# A nanobody against a bacterial DUF86 domain-containing protein

A leucine sat amid the largely helical site on this bacterial DUF86 domain-containing protein, with nonpolar neighbours on one side and acidic ones on the other. The binder was a 113-residue nanobody, numbered sequentially. All structures and outcomes here came from computation, and none was confirmed by experiment.

Target: MNRDKVYIEHIIECIEKVEEMSLEGKGAFLDNYKVRDVILRNLQVMAESTQRISQDMKESNPNVKWSQISGFRNVLVHEYMGLDMELVWAVIENDIPILKKTIKNISKKL

Starting binder: DVQLQASGGGSVQAGGSLRLSCVASQNVISKSSTGWYRQVPGSQRERVALIFKDLIYMAGSVEGRFTISRDNAKNSIYLQMNNLKPEDSAVYYCRAADGTEYWGQGTQVTVSS

Here is the predicted structure of the unmutated complex.
């Protein structure tokens, strides 16, 4: 079994959950801890899954900002007490849709 | 109690450059999410740039023209603004967040045609 395929599919699933919960809007993200916790957990799992993608796959897809995703994972895991929800929401609005398109394109070629 | 002081605003012609500075009264820049927002009268504050650890976010409207940076030793962040356009005219506010939000007083940027 191609292990990259498993992680790519898992990343897509996590992104779709983030997008579904994000339909509730920024207000819900800031004020409803259940919405926020589901989003944050899936962002963390998504980012952790990208760390499991083979180096060959990463080198073949340099348009994905792999190091930025790794940095984001470190923030989610290690900076819990100082986590800025404005930063997280900026990632959701601007970076997640781009990543989804790219990752789905990779998935089609596996 | 953290105080933020923004400076460096002014008037320039379109195509010009400005460098904004924000100095914090305490050692918070290295430990918190910091950045710049801007506001035109009658509108909500809009996110321009954020920096936290190695992460930098830039709004699409300023990407490639603005650069955010920090100097932890001086407890400061900067916004280098190049190729300024009239639509960049606004009051620019610095923000720091470490569980609590802190806002500077703002510095006016005016870009004329």
């Amino acid at each position: 079994m191609n292990r990259d395929k498993v992680y790519i599919e898992h990343i897509i699933e996590c992104i779709e959950k983030v997008e579904e919960m994000s339909l509730e809007g920024k207000g819900a993200f800031l004020d409803n801890y259940k919405v926020r916790d589901v989003i944050l957990r899936n962002l963390q799992v998504m980012a952790e899954s990208t760390q499991r993608i083979s180096q060959d796959m990463k080198e073949s897809n340099p348009n994905v900002k792999w190091s930025q995703i790794s940095g984001f994972r470190n923030v989610l895991v290690h900076e819990y007490m100082g986590l800025d929800m404005e930063l997280v929401w900026a990632v959701i609005e601007n970076d997640i849709p781009i990543l989804k398109k790219t990752i789905k394109n990779i998935s089609k070629k596996l | 109690d953290v105080q933020l002081q923004a400076s460096g605003g002014g008037s320039v012609q379109a195509g010009g450059s400005l460098r904004l500075s924000c100095v914090a009264s305490q050692n918070v820049i290295s430990k918190s999410s910091t950045g710049w927002y801007r506001q035109v009268p009658g509108s909500q504050r809009e996110r321009v740039a954020l920096i936290f650890k190695d992460l930098i976010y830039m709004a699409g409207s300023v990407e490639g023209r603005f650069t955010i940076s920090r100097d932890n030793a001086k407890n400061s962040i900067y916004l280098q603004m190049n190729n300024l356009k009239p639509e960049d005219s606004a009051v620019y506010y610095c923000r720091a967040a470490d569980g609590t939000e802190y806002w500077g007083q703002g510095t006016q940027v005016t870009v004329s045609s």

That leucine was the target's L87. Each candidate was compared with the baseline, the best design up to that point.

## K53Y, Y57L and A97K

In the binder's CDR2, K53 formed a salt bridge with target E79, while Y57 lay against A90 and hydrogen-bonded to N94. A97, in CDR3, grazed G82 and D84. Introducing the three changes lowered predicted binding. The candidate had no reliable pose, and no single change could be blamed.

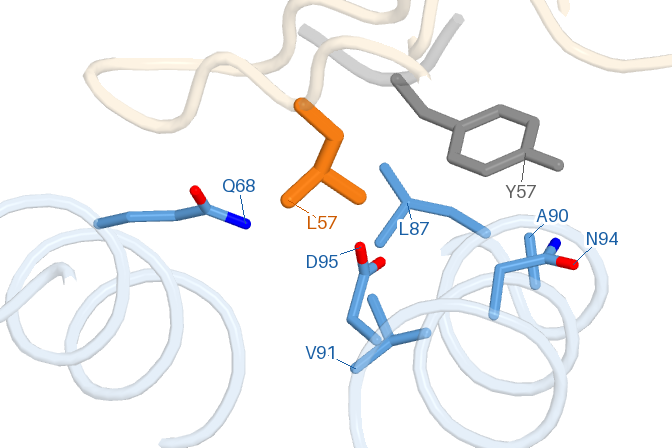
Y57L near target A90, N94 and D95, with the old side chain gray, the new one orange and target residues blue. The close-ups each come from a single predicted structure, whose polar contacts are dashed; the text counts only contacts that most of the models share.

## F52V

F52, in CDR2, rested on target V75, E79 and L87. With valine came a decline in modelled binding. No placement was convincing, perhaps because valine was too short to span those residues.

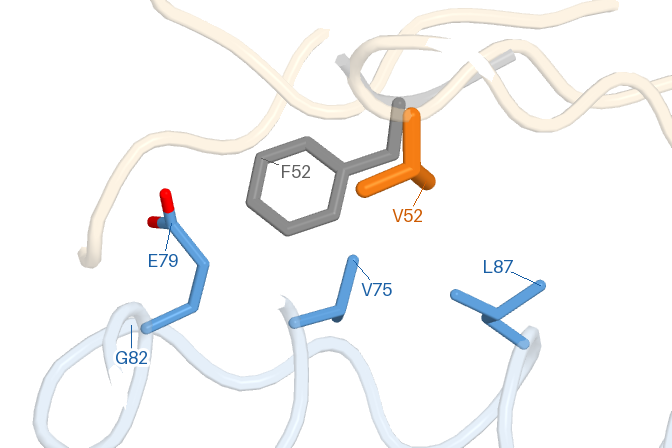
F52V beside target V75, E79, G82 and L87.

## L55H

L55, also in CDR2, touched target F72 and L87. Histidine decreased the computed affinity. The pose became uncertain, and a polar ring probably suited this greasy surface poorly.

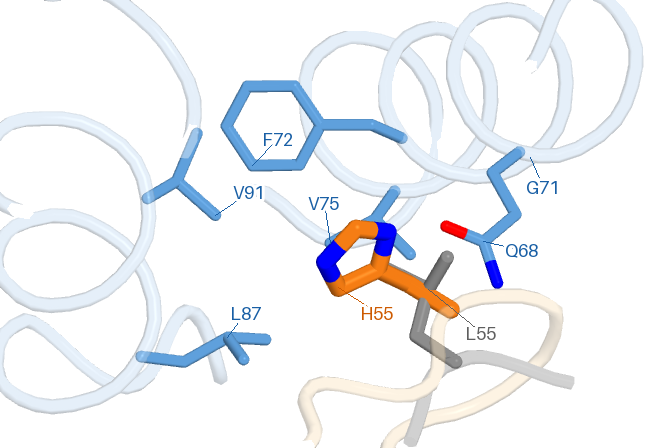
L55H beside target F72, V75, L87 and V91.

## K53G

K53 lay along target E79 and paired with its charge. The glycine variant was predicted to associate less readily than the baseline. It found no dependable pose, possibly through losing the side chain's contact or loosening the loop.

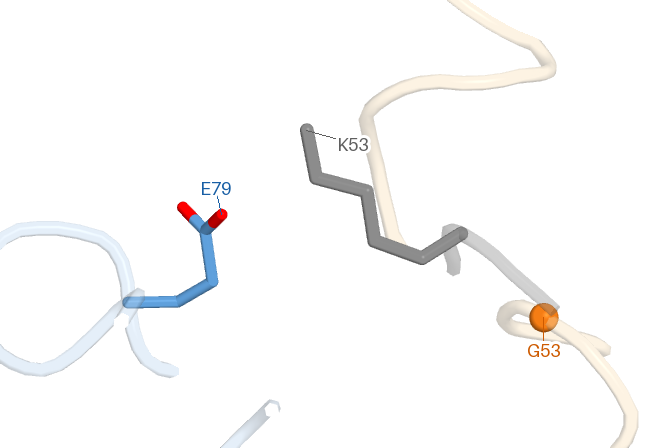
K53G beside target E79.

## L50V

L50, in CDR2, leaned on target L87. The valine mutant looked like a step backward in the model. Its position was unresolved, and the shorter side chain may have failed to reach L87.

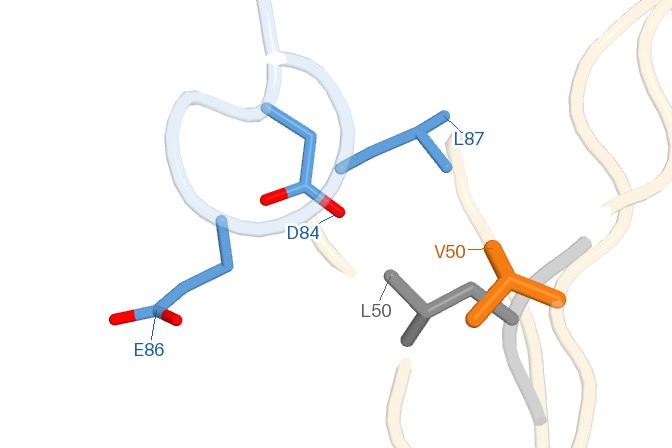
L50V beside target D84, E86 and L87.

## D98E

D98, in CDR3, had no lasting contact with the target. The substitution was about neutral for predicted affinity. Glutamate made no steady contact either, and D98 stayed.

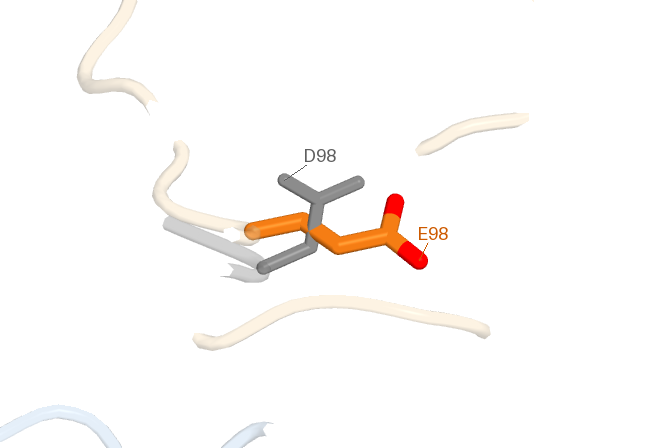
D98E, with no target residue close enough to draw.

## S33P

S33, in CDR1, touched and hydrogen-bonded to target D84. Introducing proline lowered expected binding. No trustworthy pose emerged, perhaps because proline's ring distorted the local backbone.

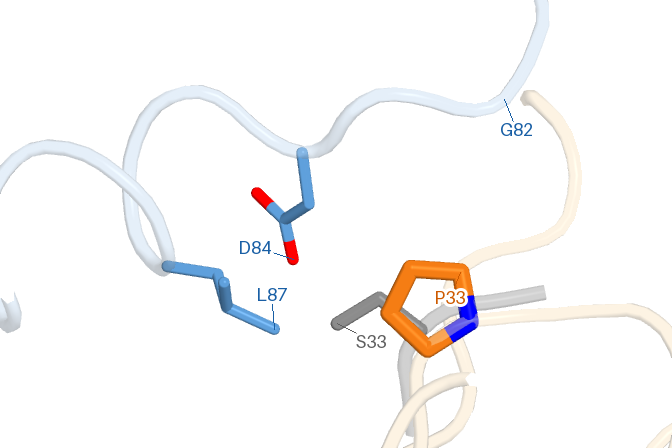
S33P beside target G82, D84 and L87.

## L55F

The baseline still had L55 against target F72 and L87. Phenylalanine brought an improvement in predicted binding. Its ring kept those contacts and reached Q68, G71 and V91, while the backbone of binder I56 gained a hydrogen bond to Q68. The larger nonpolar side chain apparently filled space that leucine had left empty. This became the baseline.

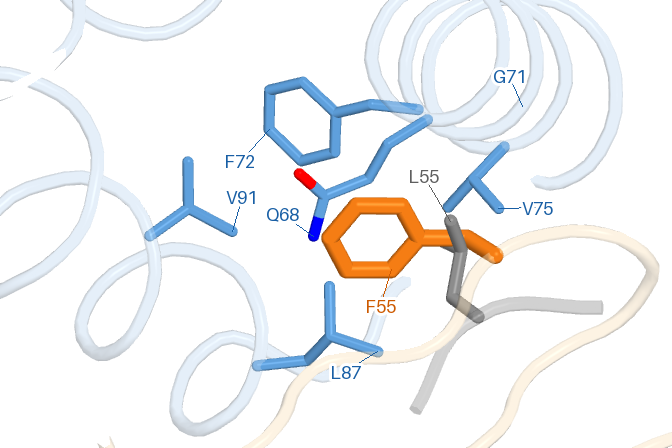
L55F among target Q68, G71, F72, L87 and V91.

## R95P

R95, in CDR3, made a salt bridge with target D84 and lay against E86. Proline sharply decreased the computed affinity. The pose was unreliable, plausibly from both the lost positive charge and backbone strain.

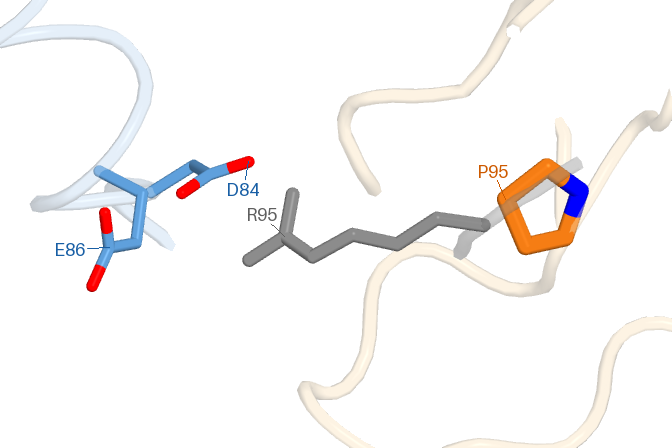
R95P beside target D84 and E86.

## F52I, D54Y and F55L

Within CDR2, F52 touched target V75, E79 and L87, D54 brushed G71 and N74, and F55 covered the patch around F72. The variant was predicted to associate far less readily. It had no credible pose. Losing both aromatic rings was a plausible cause, though D54Y could have contributed.

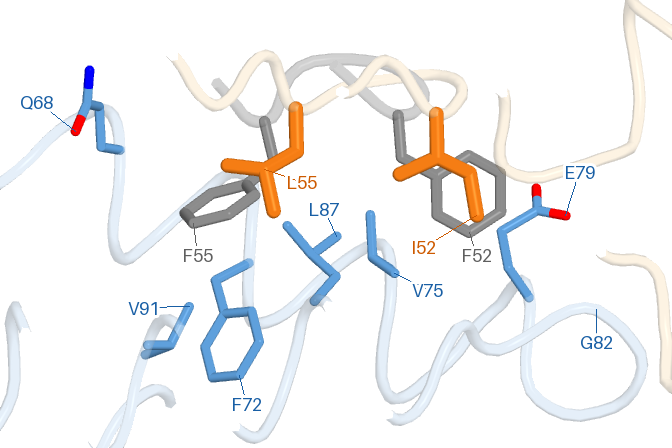
F55L and F52I near target F72, V75, E79 and L87.

## K31G, Y57W and D98N

Binder Y57 touched target A90, N94 and D95 and hydrogen-bonded to N94, whereas K31 in CDR1 and D98 had no stable partners. This mutant looked like an improvement in the prediction and became the baseline. W57 kept contact with A90 and N94 but hydrogen-bonded to D95, and binder F52 picked up G82. G31 and N98 made no steady contacts. The indole's ability to donate a hydrogen bond to a carboxylate offered an explanation, but no change was tested alone.

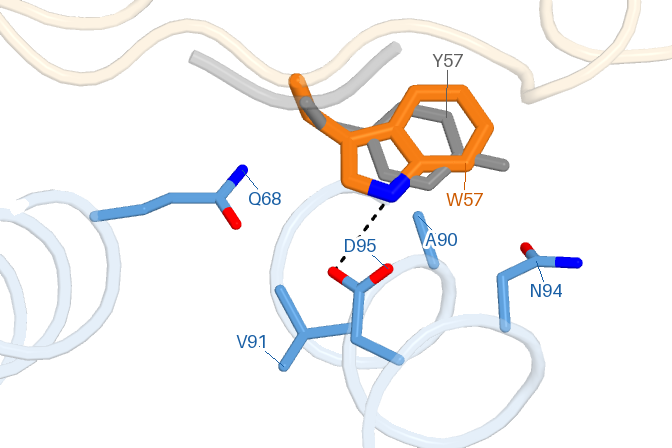
Y57W beside target A90, N94 and D95.

## F52N

F52 now rested on target V75, E79 and G82. The asparagine substitution reduced modelled affinity. N52 instead touched L87 and hydrogen-bonded to D84, and binder I56 lost its bond to Q68. The new polar contact seemingly could not replace the ring's broad coverage.

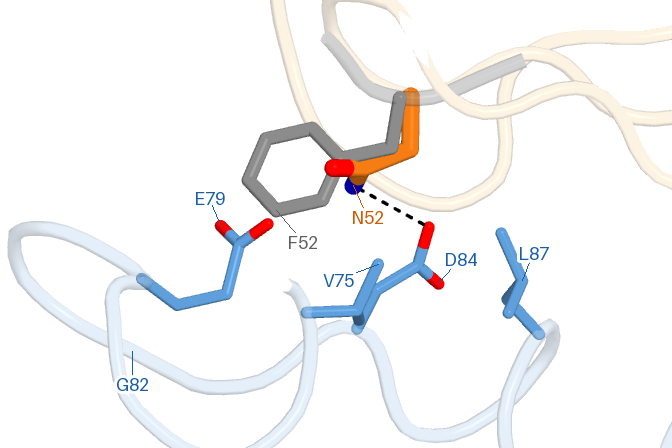
F52N near target V75, E79, G82, D84 and L87.

## S33T

S33 still hydrogen-bonded to target D84. Introducing threonine raised predicted binding, and it was carried forward. T33 touched D84 and L87 without that hydrogen bond, and binder F52 gained contact with L83. The added methyl group probably made a snugger fit that mattered more than the bond.

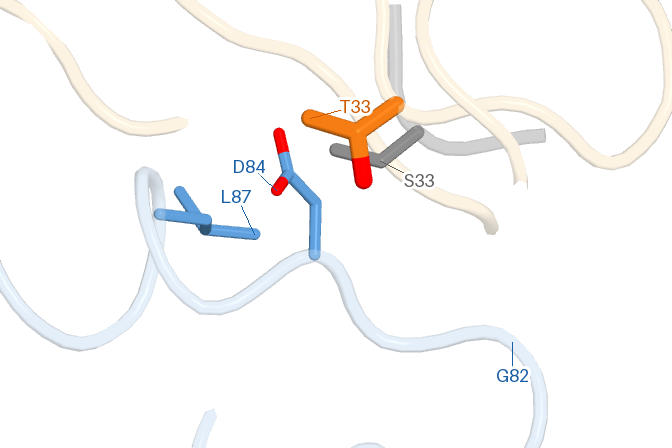
S33T beside target G82, D84 and L87.

## L50P

L50 remained against target L87. Proline gave a decline in computed binding. P50 still touched L87, binder D54 gained a hydrogen bond to N74, and W57 pressed closer to D95. However, framework R47 lost its salt bridge to E86 and its contact with A90, while also moving away from the like-charged K26. Proline may have shifted the binder at a net cost to that edge.

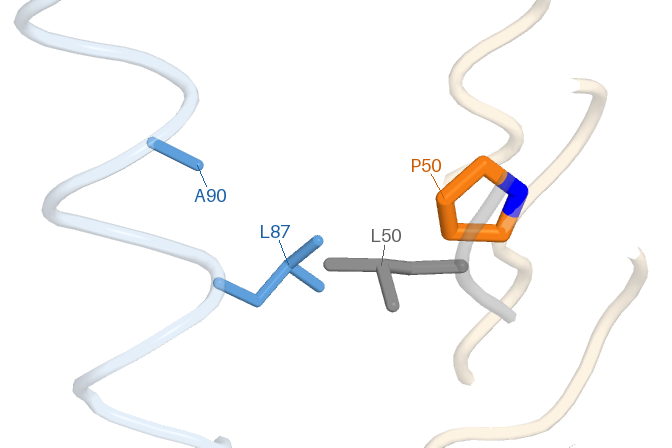
L50P beside target L87 and A90.

## F55S

F55 spanned target Q68, G71, F72, V75, L87 and V91. Serine greatly decreased the expected affinity. S55 retained only F72 and V75, and binder R95 no longer lay against E86. New contacts elsewhere, including a hydrogen bond from binder T33 to the G82 backbone, apparently could not offset the uncovered hydrophobic patch.

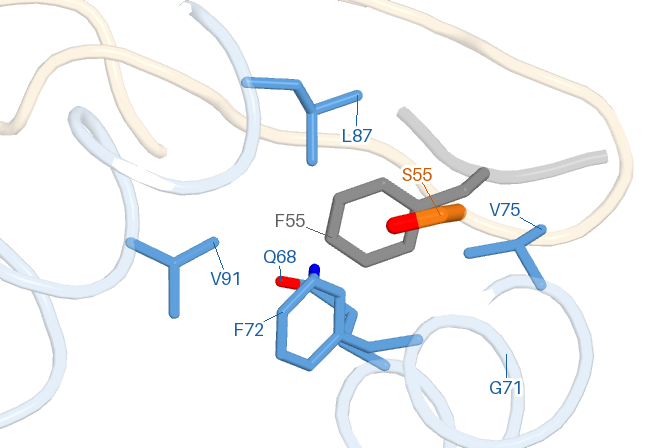
F55S among target Q68, G71, F72, V75, L87 and V91.

## M58Y

M58, in CDR2, had no persistent target contact. The tyrosine variant was predicted to associate about as readily as the baseline. Y58 found no partner either, and M58 stayed.

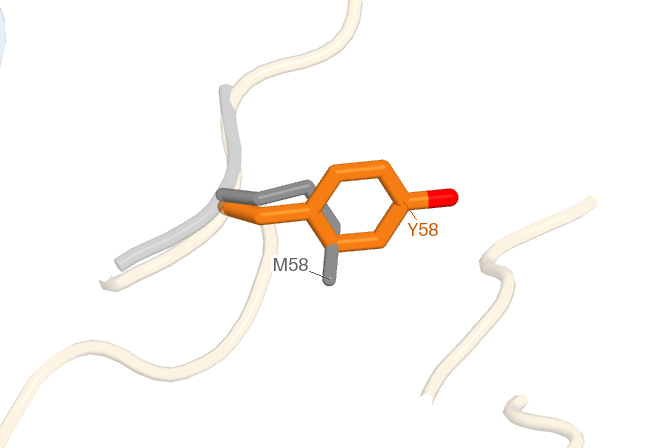
M58Y, with no target residue near enough to show.

## I29V, F55L and W57Y

Binder I29, in CDR1, made no steady contact, F55 filled the patch around target F72, and W57 hydrogen-bonded to D95. In the model, this mutant looked like a long step backward. L55 reached only F72 and L87, Y57 bonded to N94 instead, and binder I56 lost its bond to Q68. V29 stayed clear of the target. The two reversions probably drove the loss, in unknown proportions.

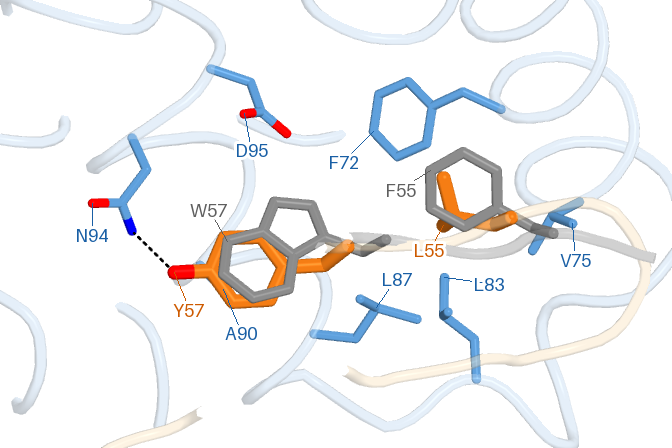
F55L and W57Y near target F72, L87, A90, N94 and D95.

## L50V, K53L and F55L

L50 touched target L87, K53 lay along E79, and F55 covered F72 and its surroundings. The substitutions strongly reduced predicted affinity. No pose could be trusted. Earlier single changes had favored leucine over valine at 50 and phenylalanine over leucine at 55, so both likely contributed. The part played by K53L was unclear.

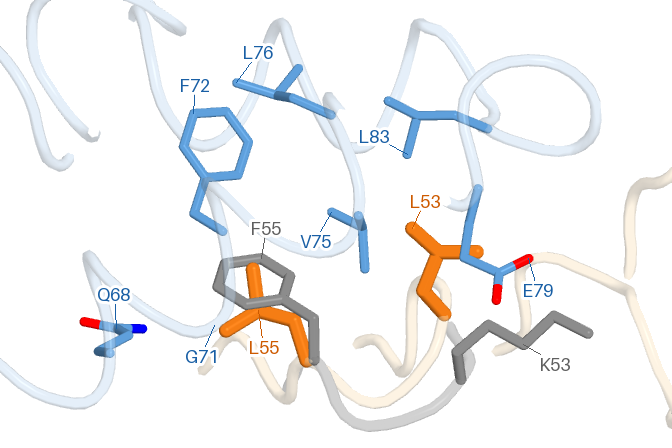
F55L and K53L, laid onto the earlier design's pose, near target F72, V75 and E79.

## R95M

R95 still paired with target D84 and touched E86. Introducing methionine lowered modelled binding by a wide margin. M95 held no steady contact, and binder F55 lost G71. Since methionine is long and easy on the backbone, this result pointed to arginine's charged tip as the missing feature.

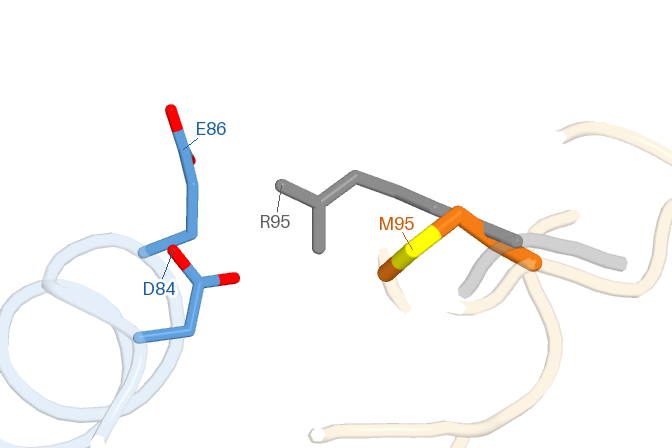
R95M beside target D84 and E86.

## The final design and what the target favored

The best design carried K31G, S33T, L55F, Y57W and D98N. It had a confidently modelled interface and was predicted to bind far better than the start.

Final binder: DVQLQASGGGSVQAGGSLRLSCVASQNVISGSTTGWYRQVPGSQRERVALIFKDFIWMAGSVEGRFTISRDNAKNSIYLQMNNLKPEDSAVYYCRAANGTEYWGQGTQVTVSS

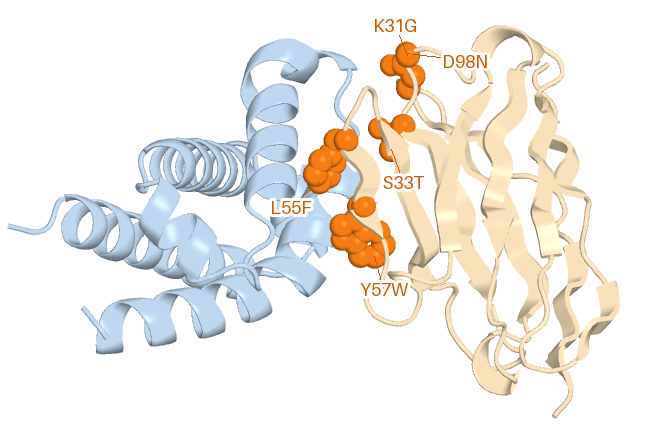
The final complex, with the target pale blue, the binder pale orange and side chains that differ from the start as orange spheres.

The predictions favored aromatic bulk in the binder's CDR2: F55 over target F72, L87 and V91, and F52 across V75, E79, G82 and L83. W57 suited A90, N94 and D95, although its benefit was never isolated. Target L87 was best served by leucine at binder position 50 and threonine at 33.

Around that core, the predictions favored positive side chains facing the target's acids, most clearly R95 at D84, with K53 beside E79. Framework salt bridges from binder R47 to target E86 and E93, and from binder E63 to target K65, were present but untested.

The changes to avoid, by these predictions, were smaller or polar side chains at 52 and 55, valine at 50, glycine at 53, loss of the charge at 95, and proline at 33, 50 or 95. Single changes at 58 and 98, which made no steady contact, had little computed effect.